Q: The target is an SRPBCC family protein from Nocardioides, with this sequence: MPVVEVVLPVPPAAAFAYLADPRNRPAWQSSLRAVAEVVVPDGDPTAVGVTWTDVTAVPGVRPRLRTVVSEPGRRWAEVGELAGFSATLDLAFGPEPRGTRVVATFTVAGWGVGALLGRLAVVAVRSDLRRAGELMRTAGHE

The starting design is a minibinder of 75 residues: NFLFDLDEEDIEFLTPEEMLRFLRSMKREAEAAMEEAEENVKDPEERERLKRQLAAIYYFAESVSEAVEYDMRNQ

Modelled complex:
């Protein structure tokens, strides 16, 4: 199961609030140009049931995503559908002396090669989370 | 199909440079397969579905390539 771990330089509540809000995704996920069609049913952009579309630079690649787990400061997860693949990103948050430990699990299901794609993609997830940490630090969290 | 030649166990042992070469090949093969689908798959709905799947594979490979390059540059 593809798993990576990153320590972020902000408290768990702040890390959760930043990472679980899809409107922040283009800033920290380097593969995204934008998010579109963001639907927030109950005014909380981090809640279960929020949906959006990731807009990528690759023509025809526009995954639709949904938040399926939201436990503020503790756990967040999304499920996305793309071209017959189904992907899940699951973030678990724990306190650290210098911030937050985030354990990220990324899995891909679908035809033939899903497990391979999951192992490959978790490399990008680690890099993206490191970027998110830098952004949160420079945004006045220290 | 180049994707069926892959061994998941081998991925764990690649150096960053080997990973980049593998990902570059994966992108080239996905592009070639999309061109082949455009040329040879006559059902428009099946053709577009296959091209989208191949584009998704390209996207994963490109995203991982960027991450590996970033990590090499910053460490």
């Amino acid at each position: 199961m593809p798993v990576v771990e990153v320590v972020l330089p902000v408290p768990p509540a702040a890390a959760f609030a930043y990472l679980a809000d899809p409107r922040n995704r283009p800033a920290w996920q380097s593969s995204l140009r934008a998010v579109a069609e963001v639907v927030v049913p109950d005014g909380d952009p981090t809640a279960v049931g929020v949906t959006w579309t990731d807009v990528t630079a690759v023509p025809g690649v526009r995954p639709r995503l949904r938040t399926v787990v939201s436990e503020p400061g503790r756990r967040w997860a999304e499920v996305g559908e793309l071209a017959g693949f189904s992907a899940t990103l699951d973030l678990a948050f724990g306190p650290e002396p210098r911030g937050t430990r985030v354990v990220a699990t990324f899995t891909v299901a679908g035809w033939g090669v899903g497990a391979l794609l999951g192992r490959l993609a978790v490399v990008a997830v680690r890099s993206d989370l490191r970027r998110a940490g830098e952004l949160m630090r420079t945004a006045g969290h220290e | 199909n180049f994707l069926f030649d892959l061994d998941e166990e081998d991925i764990e042992f690649l150096t960053p440079e080997e990973m980049l070469r593998f990902l570059r090949s994966m992108k080239r093969e996905a592009e070639a397969a999309m061109e082949e689908a455009e040329e040879n798959v006559k059902d428009p709905e099946e053709r577009e579905r296959l091209k989208r799947q191949l584009a998704a594979i390209y996207y994963f490979a490109e995203s991982v390539s960027e991450a590996v390059e970033y990590d090499m540059r910053n460490q």

Where do the two meet?

A: The site combines a helical stretch of the target, carrying nonpolar Leu116, Leu117 and Leu120 and charged Arg119 and Arg130, with loops and strands around Ser31, Val58, Phe85 and Trp111. The binder's first two helices meet the helical stretch, while its third runs across the wider site. All structures and binding effects described here are predicted by computation rather than measured.

Q: With the starting design as the baseline, what do Leu3Phe, Met19Phe and Ala55Arg do?

A: Computed binding goes down. In the baseline, binder Met19 rests against target Leu120, while Leu3 and Ala55 only graze the target. Arginine brings a charge near nonpolar target Val58, Pro59 and Val61, but the variant cannot be placed reliably, so the cause is uncertain.

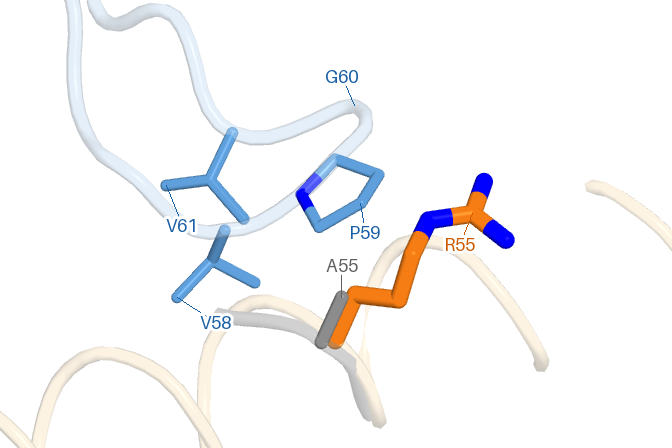
Ala55Arg near target Val58, Pro59 and Val61, with the old side chain gray, the new one orange and target residues blue. The close-ups each come from a single predicted structure, whose polar contacts are dashed; the description keeps to bonds found in a majority of the models.

Q: What about Glu8Lys, Leu23Ala and Ala55Ser?

A: The set is computed to be unfavorable. Binder Glu8 normally lies against target Ala115 and Leu116, and binder Leu23 against target Leu120. Lysine might repel nearby target Arg119, and alanine offers less nonpolar surface, though no dependable structure confirms either idea.

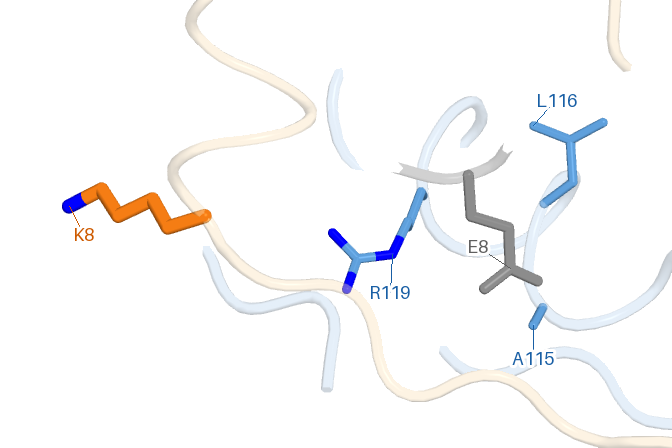
Glu8Lys, laid onto the baseline's pose, near target Ala115, Leu116 and Arg119.

Q: And Leu3Phe with Met19Lys and Ala67Leu?

A: Computed binding falls, and the binder's position becomes uncertain. Lysine puts a charge where methionine meets target Leu120, while leucine needs more room than the alanine beside target Ala124. Either could contribute.

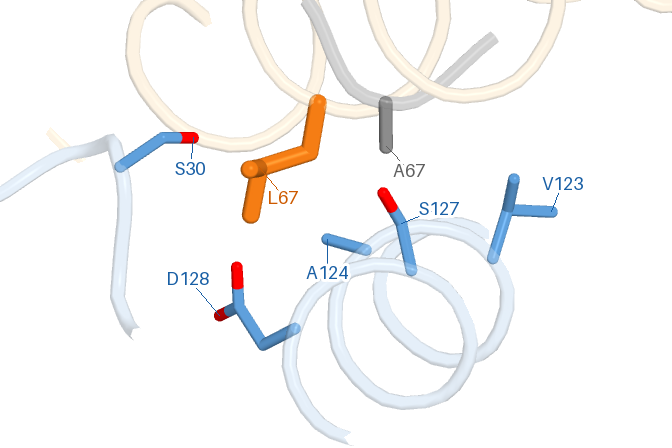
Ala67Leu near target Val123, Ala124 and Ser127.

Q: How does a variant with Glu8Asp, Phe60Trp and Val64Glu fare?

A: It is computed to be unfavorable. Binder Phe60 sits against target Phe106, Leu117 and Ala121, and binder Val64 against target Leu120 and Val123. A larger ring and a carboxylate may suit that nonpolar surface poorly, but their contacts are unresolved.

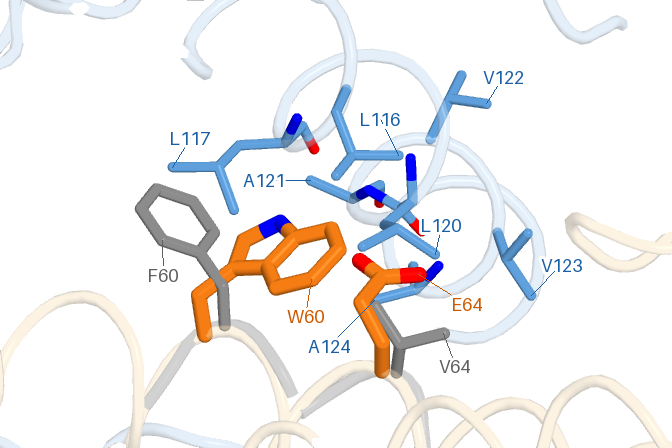
Phe60Trp and Val64Glu, laid onto the baseline's pose, near target Leu117, Leu120, Ala121 and Val123.

Q: What happens with Ile11Phe, Gln53Glu and Asp71Trp?

A: Computed binding drops. The original residues respectively touch target Leu116 and Leu120, lean on target Trp111, and form a salt bridge with target Arg130. Tryptophan cannot keep that charge pair, but with no trustworthy placement the loss cannot be traced further.

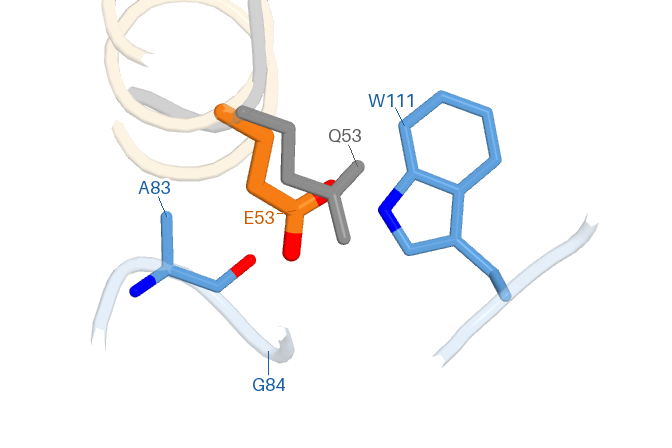
Gln53Glu, laid onto the baseline's pose, near target Ala83, Gly84 and Trp111.

Q: What about Leu6Arg, Glu12Lys and Met19Leu?

A: Together they lower computed binding, so the starting design remains the baseline. Glu12, in the binder's first helix, forms a salt bridge with target Arg119, and lysine plausibly turns attraction into repulsion. How this variant would sit is unclear.

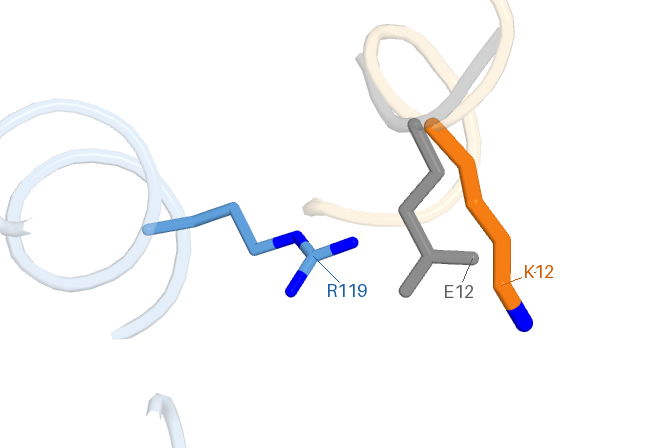
Glu12Lys near target Arg119.

Q: What do Phe4Leu, Glu8Pro and Phe60Val do?

A: Computed binding goes up sharply, and this becomes the baseline. Binder Leu4 brushes target Val113, where phenylalanine has no steady contact. Binder Pro8 keeps target Ala115 and Leu116 and adds Arg119. Binder Val60 retains target Leu117 but gives up Phe106 and Ala121, while binder Ile57 also reaches target Leu117.

The smaller valine may let the third helix settle better, and proline may steady the start of the first. No change is isolated, so the credit belongs to the set.

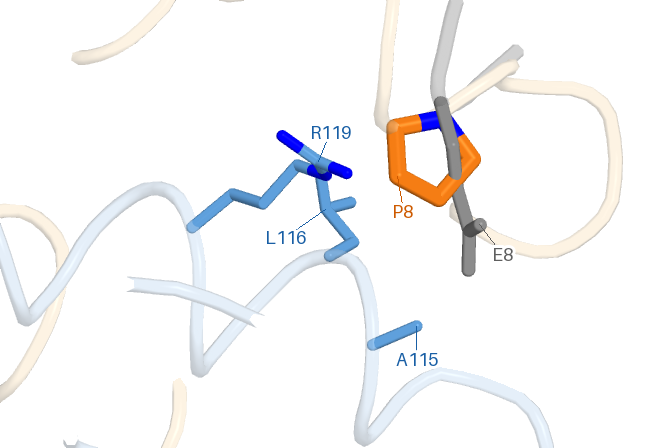
Glu8Pro near target Ala115, Leu116 and Arg119.

Q: From there, what about Asn1Lys, Ala56Leu and Val64Tyr?

A: The combination is computed to be strongly unfavorable. Binder Ala56 fits against target Leu82 and Phe85, and binder Val64 against target Leu120 and Val123. Enlarging both could crowd the interface, although no reliable arrangement emerges to show it.

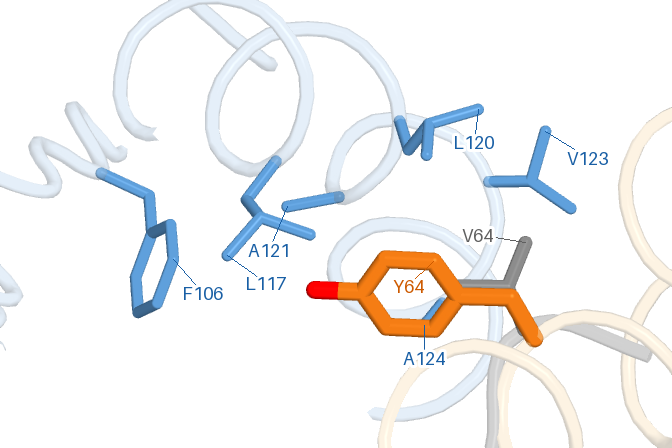
Val64Tyr near target Leu120, Ala121, Val123 and Ala124.

Q: And Leu4Ser, Leu23Met and Ala55Leu?

A: Computed binding goes down. Binder Ser4 loses the light touch on target Val113. Binder Met23 still meets target Leu120, but its neighbour Phe22 no longer does, and binder Leu55 only skims the same target loop as alanine. Thinner nonpolar contact may explain the decline.

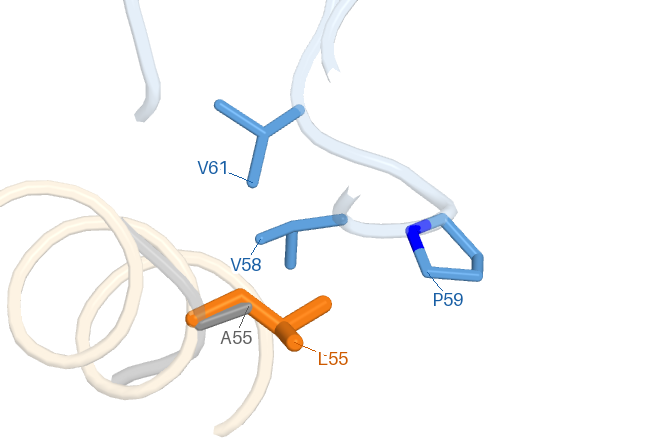
Ala55Leu near target Val58, Pro59 and Val61.

Q: What does Val64Ala do alone?

A: It is computed to be unfavorable. Valine presses against target Leu120 and Val123, which alanine scarcely reaches. Binder Val60 gains target Leu120 and Ala121, and binder Ile11 gains target Arg119, but these apparently do not compensate.

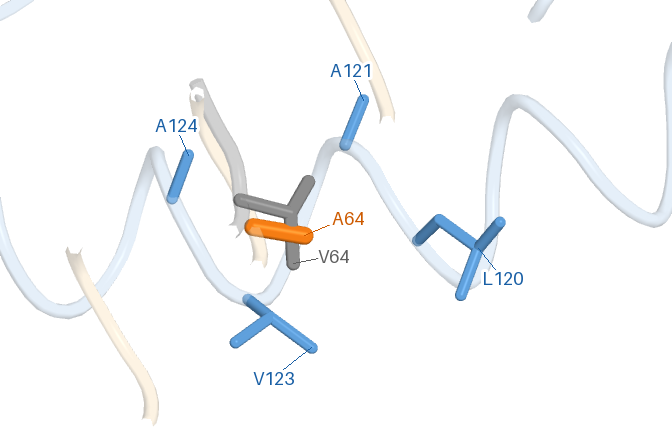
Val64Ala near target Leu120, Val123 and Ala124.

Q: How about Arg52Trp?

A: Computed binding decreases. Arginine only grazes target Ala83, whereas tryptophan hydrogen-bonds to the backbone of target Gly60 and lies against Gly60, Val61 and Leu82. However, binder Gln53 loses its close fit with target Ala83, and binder Ala56 loses target Phe85. The ring seems to win contacts at its neighbours' expense.

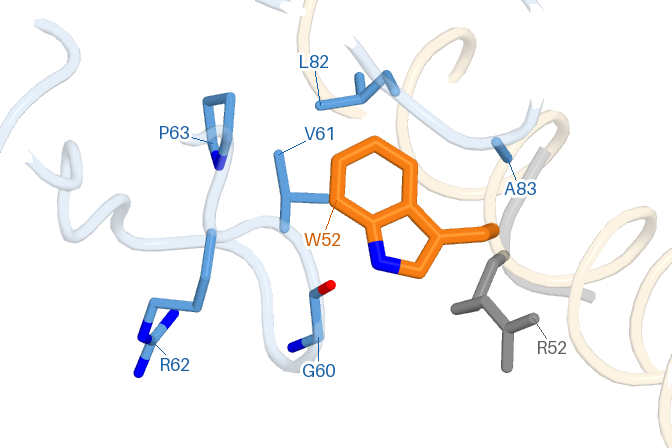
Arg52Trp near target Gly60, Val61, Leu82 and Ala83.

Q: And Gln53Arg, one position along?

A: This change is computed to be favorable and joins the baseline. Both residues touch target Ala83 and hydrogen-bond to its backbone, and arginine actually drops the contact with target Trp111. Its long side chain has hydrogen-bond donors suited to backbone carbonyls, but the contacts here do not explain the gain.

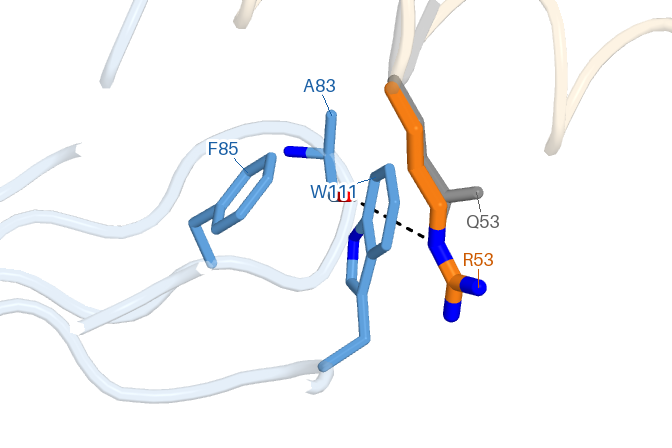
Gln53Arg near target Ala83, Phe85 and Trp111.

Q: What follows from Pro8Glu, Ala56Tyr and Asp71His?

A: Computed binding falls steeply. Binder His71 loses aspartate's hydrogen bond to target Ser127 and finds no steady partner. Binder Tyr56 keeps target Leu82 and Phe85 and adds Leu117, while binder Glu8 hydrogen-bonds to the backbone of target Leu116. The lost polar contact, tyrosine's bulk or the loss of proline's rigidity may outweigh those additions.

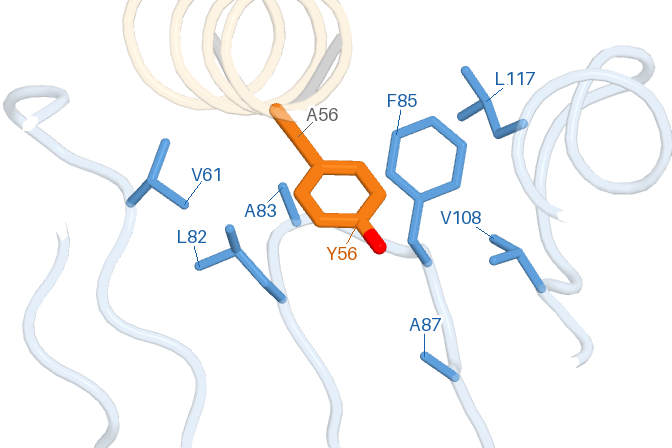
Ala56Tyr near target Leu82, Phe85 and Leu117.

Q: What about Ile57Met, Val64Ala and Ala67Gly?

A: Computed binding goes up, and all three enter the baseline. Binder residue 57 trades target Phe85 for Trp111. Binder Ala64 keeps only target Leu120, and Gly67 exchanges target Ala124 for light contact with Val123 and Ser127. Elsewhere, binder Arg53 gains hydrogen bonds to the backbones of target Gly84 and Gly110, binder Val60 gains target Leu120, and binder Ala56 loses target Leu82.

Val64Ala alone is computed to be unfavorable on an earlier baseline, so either its effect depends on context or the other changes outweigh it. Perhaps the smaller residues let the helix reseat.

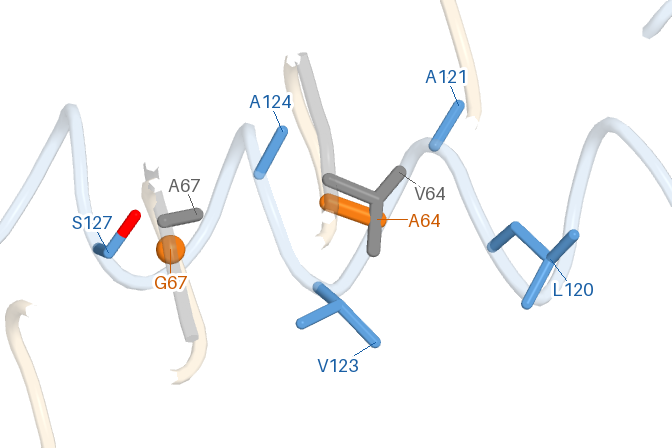
Val64Ala and Ala67Gly near target Leu120, Val123, Ala124 and Ser127.

Q: What is the effect of Glu66Ile?

A: It lowers computed binding. Glutamate hydrogen-bonds to target Ser30, which isoleucine's side chain cannot do. Binder Arg53 also loses its bonds to target Gly84 and Gly110, although binder Ala56 regains target Leu82. This suggests that the glutamate helps position the whole third helix.

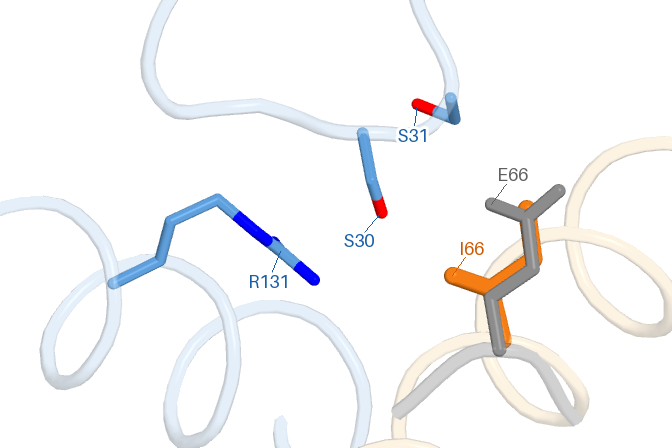
Glu66Ile near target Ser30, Ser31 and Arg131.

Q: And Phe22Tyr, Glu31Thr and Glu35Arg?

A: Computed binding is essentially unchanged, and the baseline stays. Phenylalanine rests on target Leu120, while tyrosine only brushes it and Leu116. Binder positions 31 and 35 have no steady target contact before or after, which fits a neutral result.

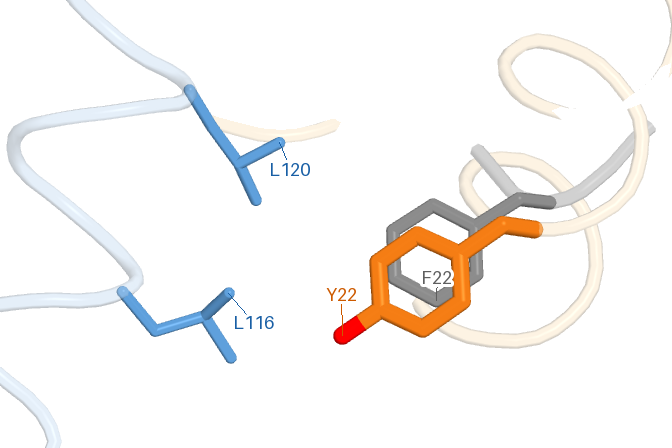
Phe22Tyr near target Leu116 and Leu120.

Q: What do Arg49Lys, Ala64Glu and Glu66Asn do?

A: They are computed to be highly unfavorable. In the baseline, these positions meet target Ala83, Leu120 and Ser30, respectively. A carboxylate beside leucine could be costly to bury, and the shorter asparagine might miss the serine. Both are inferences, as the variant has no well-defined placement.

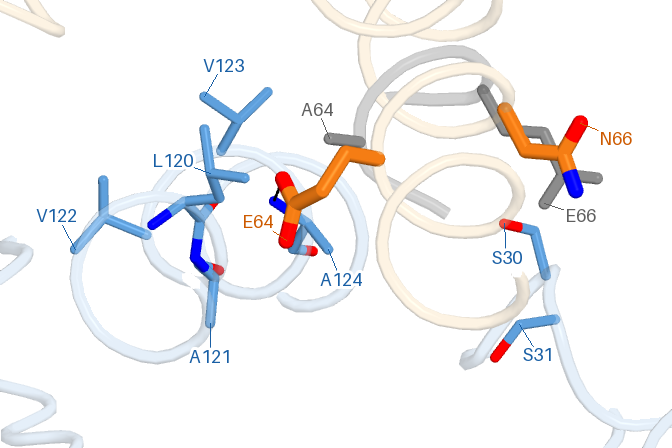
Ala64Glu and Glu66Asn near target Ser30, Leu120 and Val123.

Q: Which design comes out best overall?

A: The one carrying Phe4Leu, Glu8Pro, Gln53Arg, Ile57Met, Phe60Val, Val64Ala and Ala67Gly. Its computed binding is far above that of the starting design, and its interface is predicted with confidence.

Its sequence is: NFLLDLDPEDIEFLTPEEMLRFLRSMKREAEAAMEEAEENVKDPEERERLKRRLAAMYYVAESASEGVEYDMRNQ

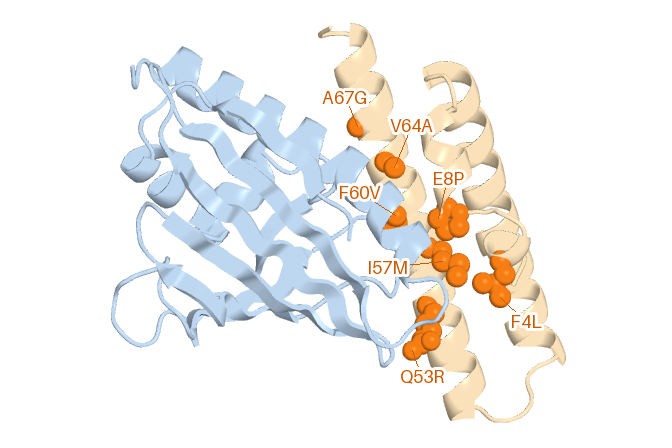
The whole final complex, with the target pale blue, the binder pale orange and side chains that differ from the start as orange spheres.

Q: What does this target want from a binder?

A: The predictions favor nonpolar cover for target Leu116, Leu117 and especially Leu120, supplied by binder Leu3, Pro8, Ile11, Met19, Phe22, Leu23, Met26, Val60 and Ala64. Alongside, binder Ala56 and Met57 meet target Phe85 and Trp111, and aromatic binder Tyr58 and Tyr59 cover target Val58.

Around that core they favor matched polar groups: acidic binder Glu12 for target Arg119, acidic binder Asp71 for target Arg126 and Arg130, and binder Glu66 and Tyr59 for target Ser30 and Ser31. Binder Arg53 supplies hydrogen bonds to the target backbone at Ala83, Gly84 and Gly110.

They also favor compact side chains at binder positions 56, 60, 64 and 67, though shrinking one alone need not help. They lean against bulk there, charges facing target Leu120, and removal of the polar partners. Much of this evidence comes from combined changes, so it supports the overall pattern more firmly than any single residue.